Fitting a helical minibinder to adenylate kinase

This site on adenylate kinase from Cyanophyceae poses a problem of mixed chemistry. An arginine-rich surface lies beside a hydrophobic patch and a loop with exposed backbone, so a binder must cover nonpolar groups while compensating polar ones for the water they lose.

Target sequence: MVESILGQYEEFCVVRLVILGGPGAGKGTQASQLCSRLNIPCISTGEILFKAIAAQTELGRQAQPYAERGELVPDPIMIEFIREQLTQPYTQNGWLLDGYPRTSFQAEELDFLLESLQQTLDWAIWLNVSDAELMRRSLERSQAKPERGRPDDEPEFLRRRIQLFQERTTPILDYYNYGNRLLTLDGDRPPEEIQEEIWKTVNPNKNQA

Starting binder, 68 residues: EEEEFQELYKEFEEIFQEFVEFIREEEENGGSDDDYERARDDFEDFWEFVQDEYEEYYREEEEEEEER

A model of the two together, with the target as the first chain:
């Protein structure tokens, strides 16, 4: 009986999050710090996919021809990668997804998956960094590399990266905003200020007004 | 523009296998640090960019065919 009551409180304190941000937005830094504070796994969907490819798992083999050609992995394959993670013990007490969803359709697919697991997404965290600041940060990072930068570090490609990111992200933001689950942060600020604002919103005791 | 895209795509294919090996080595005996996490994040951004370019190019081709 006591264990049952404690189990209810643990489930009530569970947080399930998505983080969105463009190249140079500091998404990884914010996600890592937040996950440490909440004691939840930070699930990088790209890393999971590449690990599966390296290990040649069944899903890895299915995804590999698309991933190595730079194509989007088909949604049915991607949702299975997500399902595999979200049904494991280590994700029972919450999680943060980084790198998925990347389209509004995938955002709907995630909600559908969560509903089947009797779960809900609490927040989509949007690190809103201005295009000028993203460009500035990306150029500084590229110039700090002593040897070779990747092709995508050239100014022409950096502008293209930012443009494409903005175009594909807007529908996702609209989707989560419509559901009142979008947390928009001014990402031009110092990382510490951003982290504290995220924390004030997403921690389990945030509704103490 | 097409020539720059083809060069980007060729570089991506060459680097992709190196990145998969990088991940494999890290998982086997991970000495994860800030440099590792930054390199991983940088490549994931590159991969996402290439995917976005591919999707945009393919969509533009489909729209032009439908308009004809």
């Amino acid at each position: 009986m006591v264990e049952s009551i404690l189990g209810q409180y643990e489930e009530f304190c569970v947080v399930r999050l998505v983080i969105l941000g463009g190249p140079g937005a500091g998404k990884g830094t914010q996600a890592s710090q937040l996950c440490s504070r909440l004691n939840i796994p930070c699930i990088s969907t790209g890393e999971i996919l590449f690990k599966a490819i390296a290990a040649q798992t069944e899903l890895g083999r299915q995804a590999q021809p698309y991933a190595e050609r730079g194509e989007l992995v088909p949604d049915p394959i991607m949702i299975e990668f997500i399902r595999e993670q979200l049904t494991q013990p280590y994700t029972q007490n919450g999680w943060l997804l980084d790198g998925y969803p990347r389209t509004s359709f995938q955002a709907e697919e995630l909600d559908f998956l969560l509903e089947s697991l009797q779960q809900t997404l609490d927040w989509a965290i949007w690190l809103n960094v201005s295009d000028a600041e993203l460009m500035r940060r990306s150029l500084e990072r590229s110039q700090a590399k002593p040897e070779r930068g990747r092709p995508d570090d050239e100014p022409e490609f950096l502008r293209r990266r930012i443009q494409l990111f903005q175009e594909r992200t807007t529908p996702i933001l609209d989707y989560y905003n419509y559901g009142n689950r979008l947390l928009t942060l001014d990402g031009d600020r110092p990382p510490e200020e951003i982290q504290e604002e995220i924390w004030k919103t997403v921690n389990p005791n945030k509704n103490q007004a | 523009e097409e020539e720059e895209f083809q060069e980007l795509y060729k570089e991506f294919e060459e680097i992709f296998q190196e990145f998969v090996e990088f991940i494999r080595e890290e998982e086997e005996n991970g000495g994860s640090d800030d440099d590792y996490e930054r390199a991983r994040d940088d490549f994931e951004d590159f991969w996402e960019f290439v995917q976005d370019e591919y999707e945009e190019y393919y969509r533009e081709e489909e729209e032009e065919e439908e308009e004809r």

All structures and effects on binding described here are a model's predictions, presumably reasonable but never measured.

At the start, the binder's first helix lay against target F50, A54 and E68. Its second helix ran past the target loop G70 to L72 and presented carboxylates to target R102, R160 and R168. Each trial mutated the baseline, meaning the best binder so far.

Trial 1. Judged against the baseline, I15->M/E44->N conferred about the same predicted binding. In the second helix, E44 had hydrogen-bonded to target S44 and the backbone of target E47, whereas asparagine only grazed target G46 and F50. Binder position 15 lost a marginal contact. The hydrogen bonds seemed dispensable, although a new salt bridge from binder E27 to target K51 may have compensated. Neither mutation was kept.

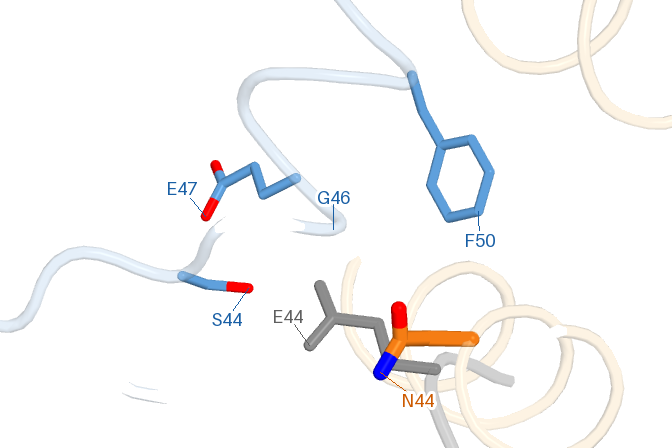
E44->N near target S44, G46, E47 and F50, with the old side chain gray, the new one orange and target residues blue. Throughout, dashed lines are the polar contacts of just the one model drawn; the text goes by what most predictions agree on, which may be fewer bonds.

Trial 2. After F16->W/F19->N, predicted affinity was far lower, and the pair was dropped. Both first-helix phenylalanines had rested against target F50, with binder F16 also reaching target A67 and E68. The variant could not be placed reliably. Enlarging one ring and replacing the other with an amide plausibly spoiled a hydrophobic fit.

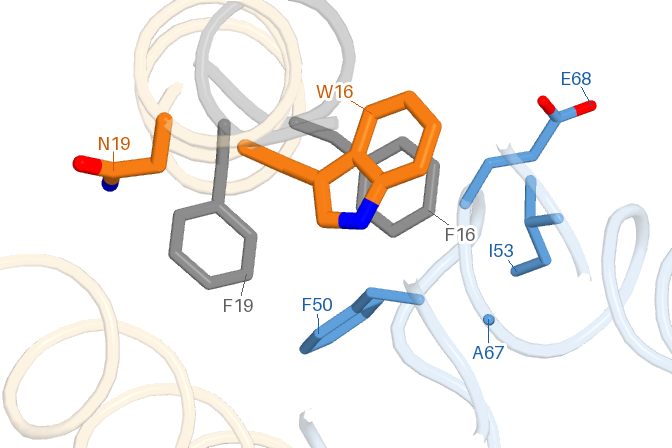
F16->W/F19->N laid onto the earlier design's pose, with target F50, I53, A67 and E68.

Trial 3. For R24->F/D45->W/D52->W/Y54->R, the computed verdict was weakened binding, and the baseline stood. Binder D52 had formed salt bridges with target R102 and R168, while binder R24 and Y54 had hydrogen-bonded to target A54 and E71, respectively. No dependable complex emerged. Removing two acids near target arginines may have hurt, but no single mutation could be blamed.

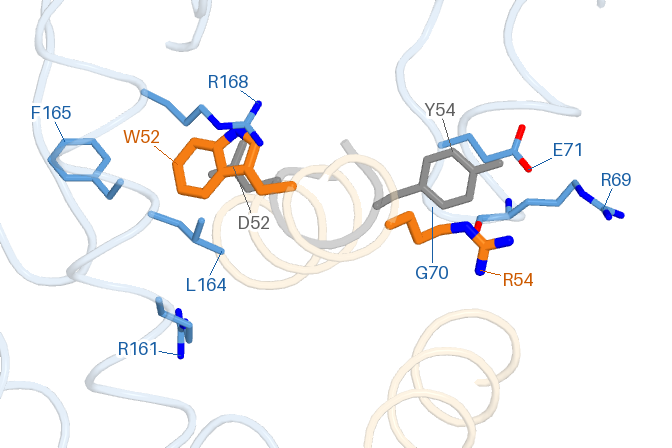
D52->W/Y54->R with target R69, G70, E71, R161, L164 and R168.

Trial 4. Y9->V left the binder's modelled hold tighter, and became part of the baseline. The first-helix tyrosine had leaned on target R69 and bonded to its backbone; valine scarcely reached it. Binder E13, F16 and W47 gained packing with target R69, I53 and G46, respectively, while some contacts with target E71 disappeared. The smaller side chain perhaps let its neighbours settle more favorably.

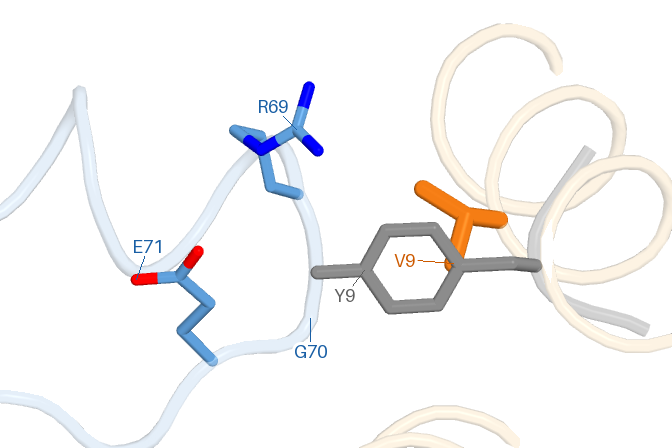
Y9->V with target R69, G70 and E71.

Trial 5. The F46->Y variant, built from this baseline, was predicted to be neither clearly stronger nor weaker, and was set aside. Either ring, projecting from the second helix, lay against target D152. The added hydroxyl found no hydrogen-bond partner on the target, which may explain the indifference.

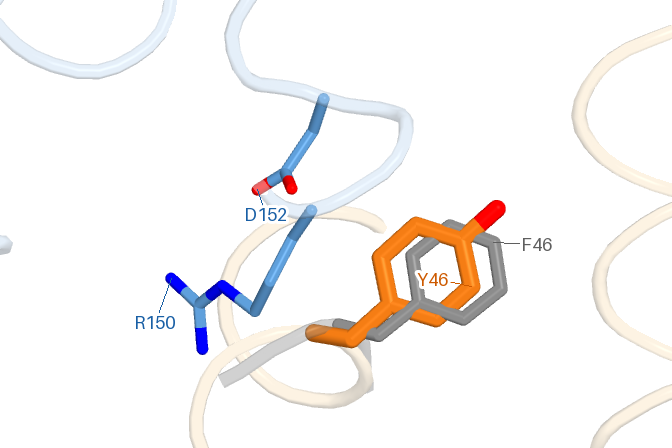
F46->Y with target R150 and D152.

Trial 6. Judged against the baseline, F12->Y/W47->Y conferred improved predicted binding, and both were carried forward. Binder Y12 preserved packing along target E68 to G70 and added a hydrogen bond to the backbone of target A67. On the second helix, Y47 still covered target L49 and F50 and now bonded to the backbone of target E71. Tyrosine appeared to suit this border between nonpolar surface and exposed backbone, though the two contributions were not separated.

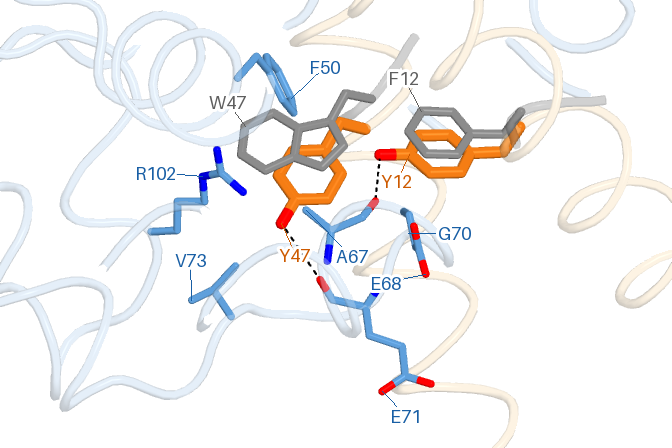
F12->Y/W47->Y with target F50, A67, E68, G70 and E71.

Trial 7. After E53->S, computed affinity was essentially the same, and the baseline stayed. This second-helix position gave up its salt bridge with target R160, but binder E56 formed one instead. Neighbouring acids could apparently stand in for one another.

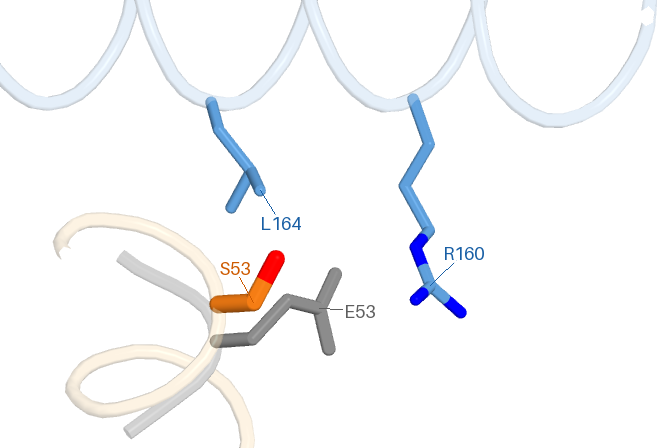
E53->S with target R160 and L164.

Trial 8. For E44->I/E48->P, the prediction was greatly weakened binding, and both were discarded. Isoleucine touched target G46 and E47 without the former hydrogen bonds, and proline forfeited salt bridges to target R102 and R168. Proline also lacks the amide hydrogen that a helix uses, so it may have disturbed the second helix itself.

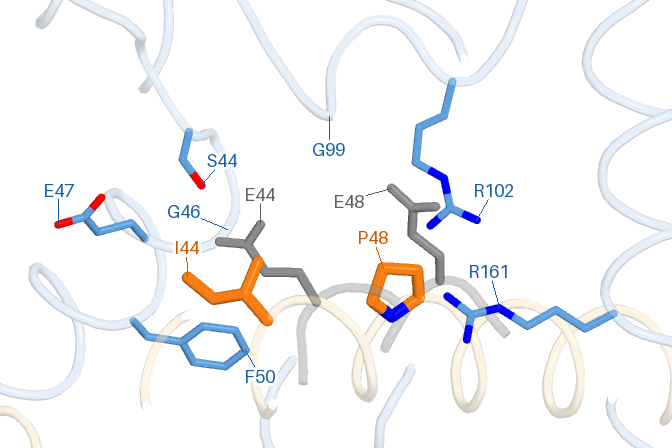
E44->I/E48->P with target S44, G46, E47, R102 and R161.

Trial 9. Q17->H/F43->M/V50->M/Y54->T left the predicted hold tighter, and all four entered the baseline. In the first helix, H17 packed against and hydrogen-bonded to target E68, which glutamine had only brushed. Binder M43 and M50 retained their predecessors' contacts with target F50 and G70, respectively. Binder T54 bonded to the backbone of target G70, where tyrosine had used that of target R69. Better polar pairing around this loop was a possible cause, but the credit belonged to the set.

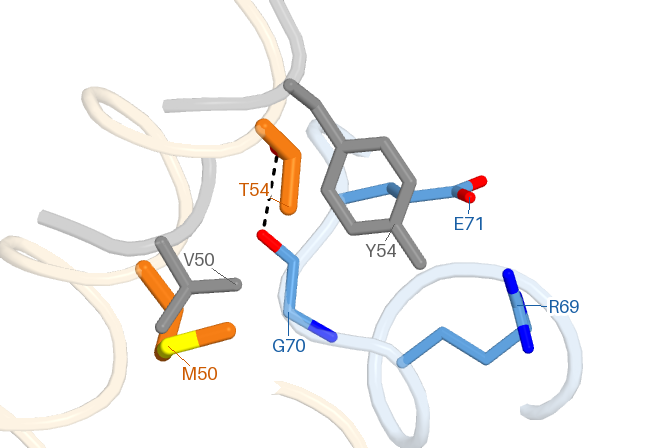
V50->M/Y54->T with target R69, G70 and E71.

Trial 10. The E11->R/Q51->V variant was modelled as about equal to the baseline, and was not adopted. Binder position 11 lost its contact with target P151. In the second helix, valine surrendered glutamine's hydrogen bond to target R102 but preserved packing with target L72 and R102. The bond to target G70 also survived, as it joined backbone to backbone.

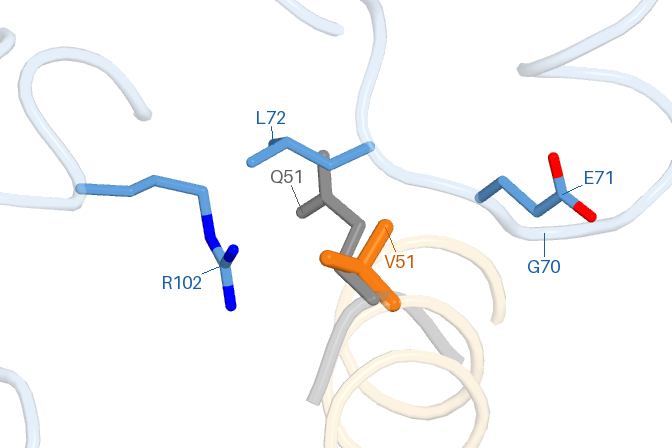
Q51->V with target G70, E71, L72 and R102.

Trial 11. Judged against the baseline, F46->Y/Q51->V conferred no appreciable change in predicted binding, and neither was retained. Binder Y46 stayed against target R150 and D152 but left target P151. Binder V51 lost target R102 while holding target G70 and L72, suggesting that these loop contacts sufficed.

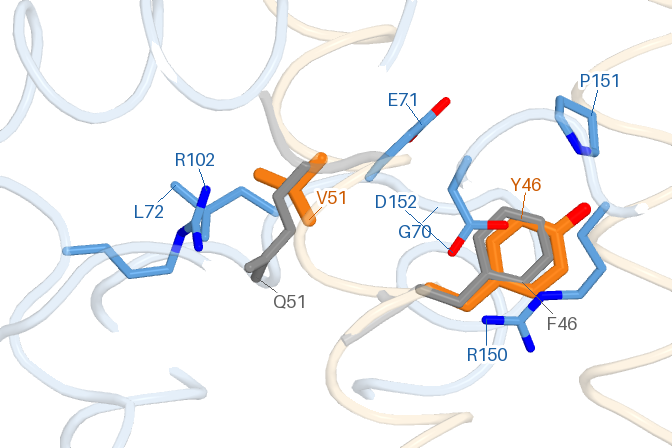
F46->Y/Q51->V with target G70, L72, R102, R150, P151 and D152.

Trial 12. After R24->T/M50->F, expected affinity was lower, so the baseline remained. Binder R24 had reached from the first helix to bond with the backbone of target A54, a residue the shorter threonine hardly touched. At binder position 50, phenylalanine met target G70 as methionine had. Either the lost bond or the stiffer ring could have been responsible.

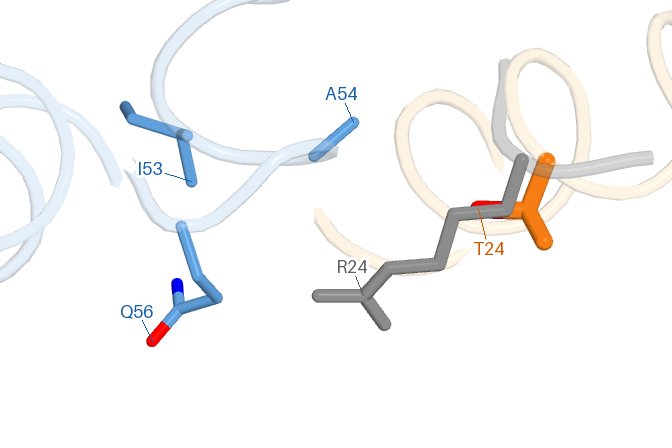
R24->T with target I53, A54 and Q56.

Trial 13. For F19->P/R40->Q/E48->D/E55->Q, the computed verdict was much weaker binding, and the set was rejected. Binder F19 had covered target F50, and binder E55 had touched target L72 and R168. Salt bridges had joined binder R40 to target E47, and binder E48 to target K27 and R161. The variant's placement was too uncertain to interpret, though proline within the first helix and poorer charge pairing were both suspects.

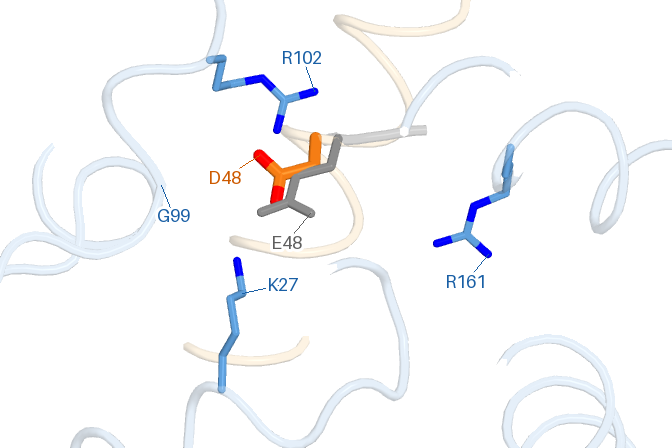
E48->D with target K27, G99, R102 and R161.

Trial 14. E13->H/F16->M/E44->T/M50->H left the modelled hold far looser, and none was kept. Binder M16 and H50 had the same partners as before, and binder H13 now lay against target E68, which binder H17 released. Binder T44 lacked glutamate's hydrogen bonds, but so had the tolerated asparagine in trial 1. The contacts did not clearly explain so large a loss.

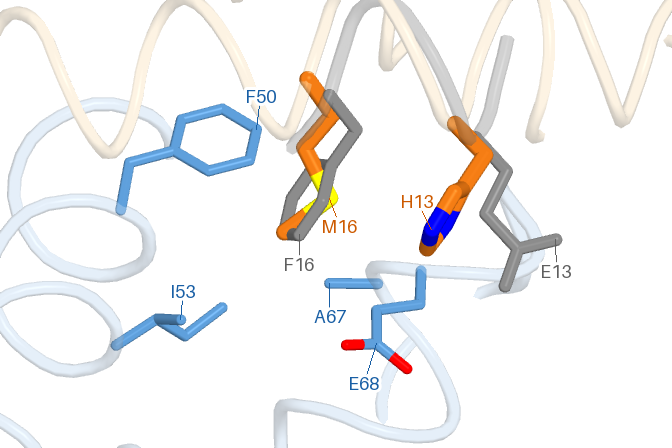
E13->H/F16->M with target F50, I53, A67 and E68.

Trial 15. The Q51->V variant was predicted to be neither appreciably stronger nor weaker, and glutamine stayed. Valine maintained the backbone bond to target G70 and packing with target L72 and R102. Made alone, this mutation indicated that the side-chain hydrogen bond to target R102 brought little net benefit.

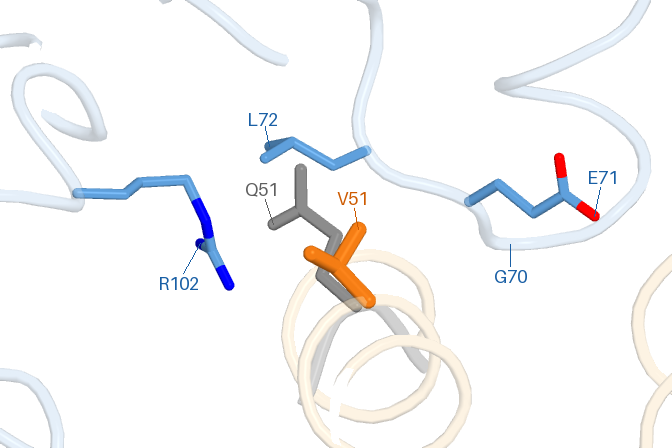
Q51->V beside target G70, E71, L72 and R102.

Trial 16. Judged against the baseline, E48->D/T54->I conferred sharply diminished predicted binding, and was discarded. The shorter acid paired with target R102 and R168 in place of target K27 and R161. Isoleucine spread over target G70 to L72 but lost threonine's hydrogen bond to the loop backbone. Covering that backbone without a polar partner may have been costly, as may aspartate's lower helix propensity.

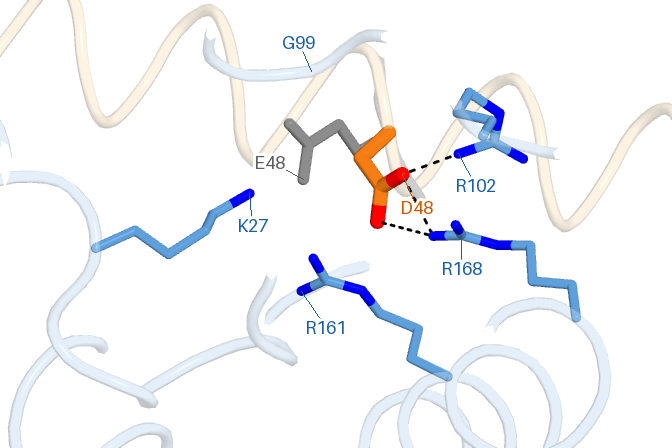
E48->D with target K27, R102, R161 and R168.

The best design was that of trial 9, predicted to bind far better than the start and modelled with a confident interface. It carried Y9->V/F12->Y/Q17->H/F43->M/W47->Y/V50->M/Y54->T.

Final sequence: EEEEFQELVKEYEEIFHEFVEFIREEEENGGSDDDYERARDDMEDFYEFMQDETEEYYREEEEEEEER

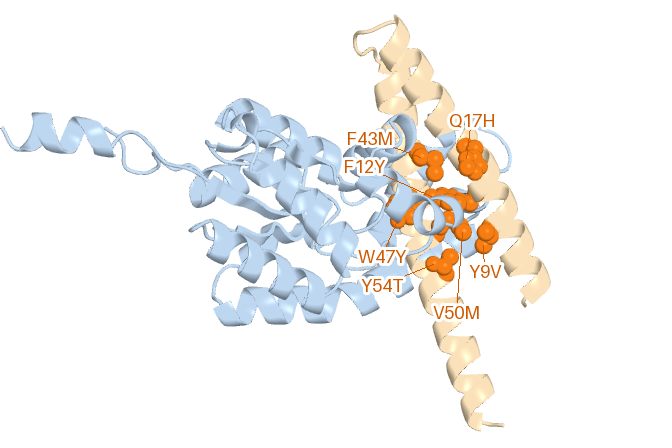
The whole final complex, with the target pale blue, the binder pale orange and side chains that differ from the start as orange spheres.

Against this target, the predictions favored hydrophobic cover for target F50, supplied by binder F16, F19, I23, M43 and Y47. Around target A67 to E71, they favored side chains that both packed and hydrogen-bonded, namely binder Y12, H17, Y47 and T54, together with a compact valine at position 9, the only gain traced to a single mutation. The target's basic surface was met by binder acids D45, E48 and D52, while binder R24 reached the backbone of target A54. Binder positions 11, 15, 46, 51 and 53 tolerated the substitutions tried.

The predictions disfavored variants with proline in either helix, replacements for binder F16, F19, R24, E48 or D52, beta-branched residues at position 44, rings at position 50, or side chains without a hydroxyl at position 54. Each of these cautions came from combined mutations, so its individual weight remained uncertain.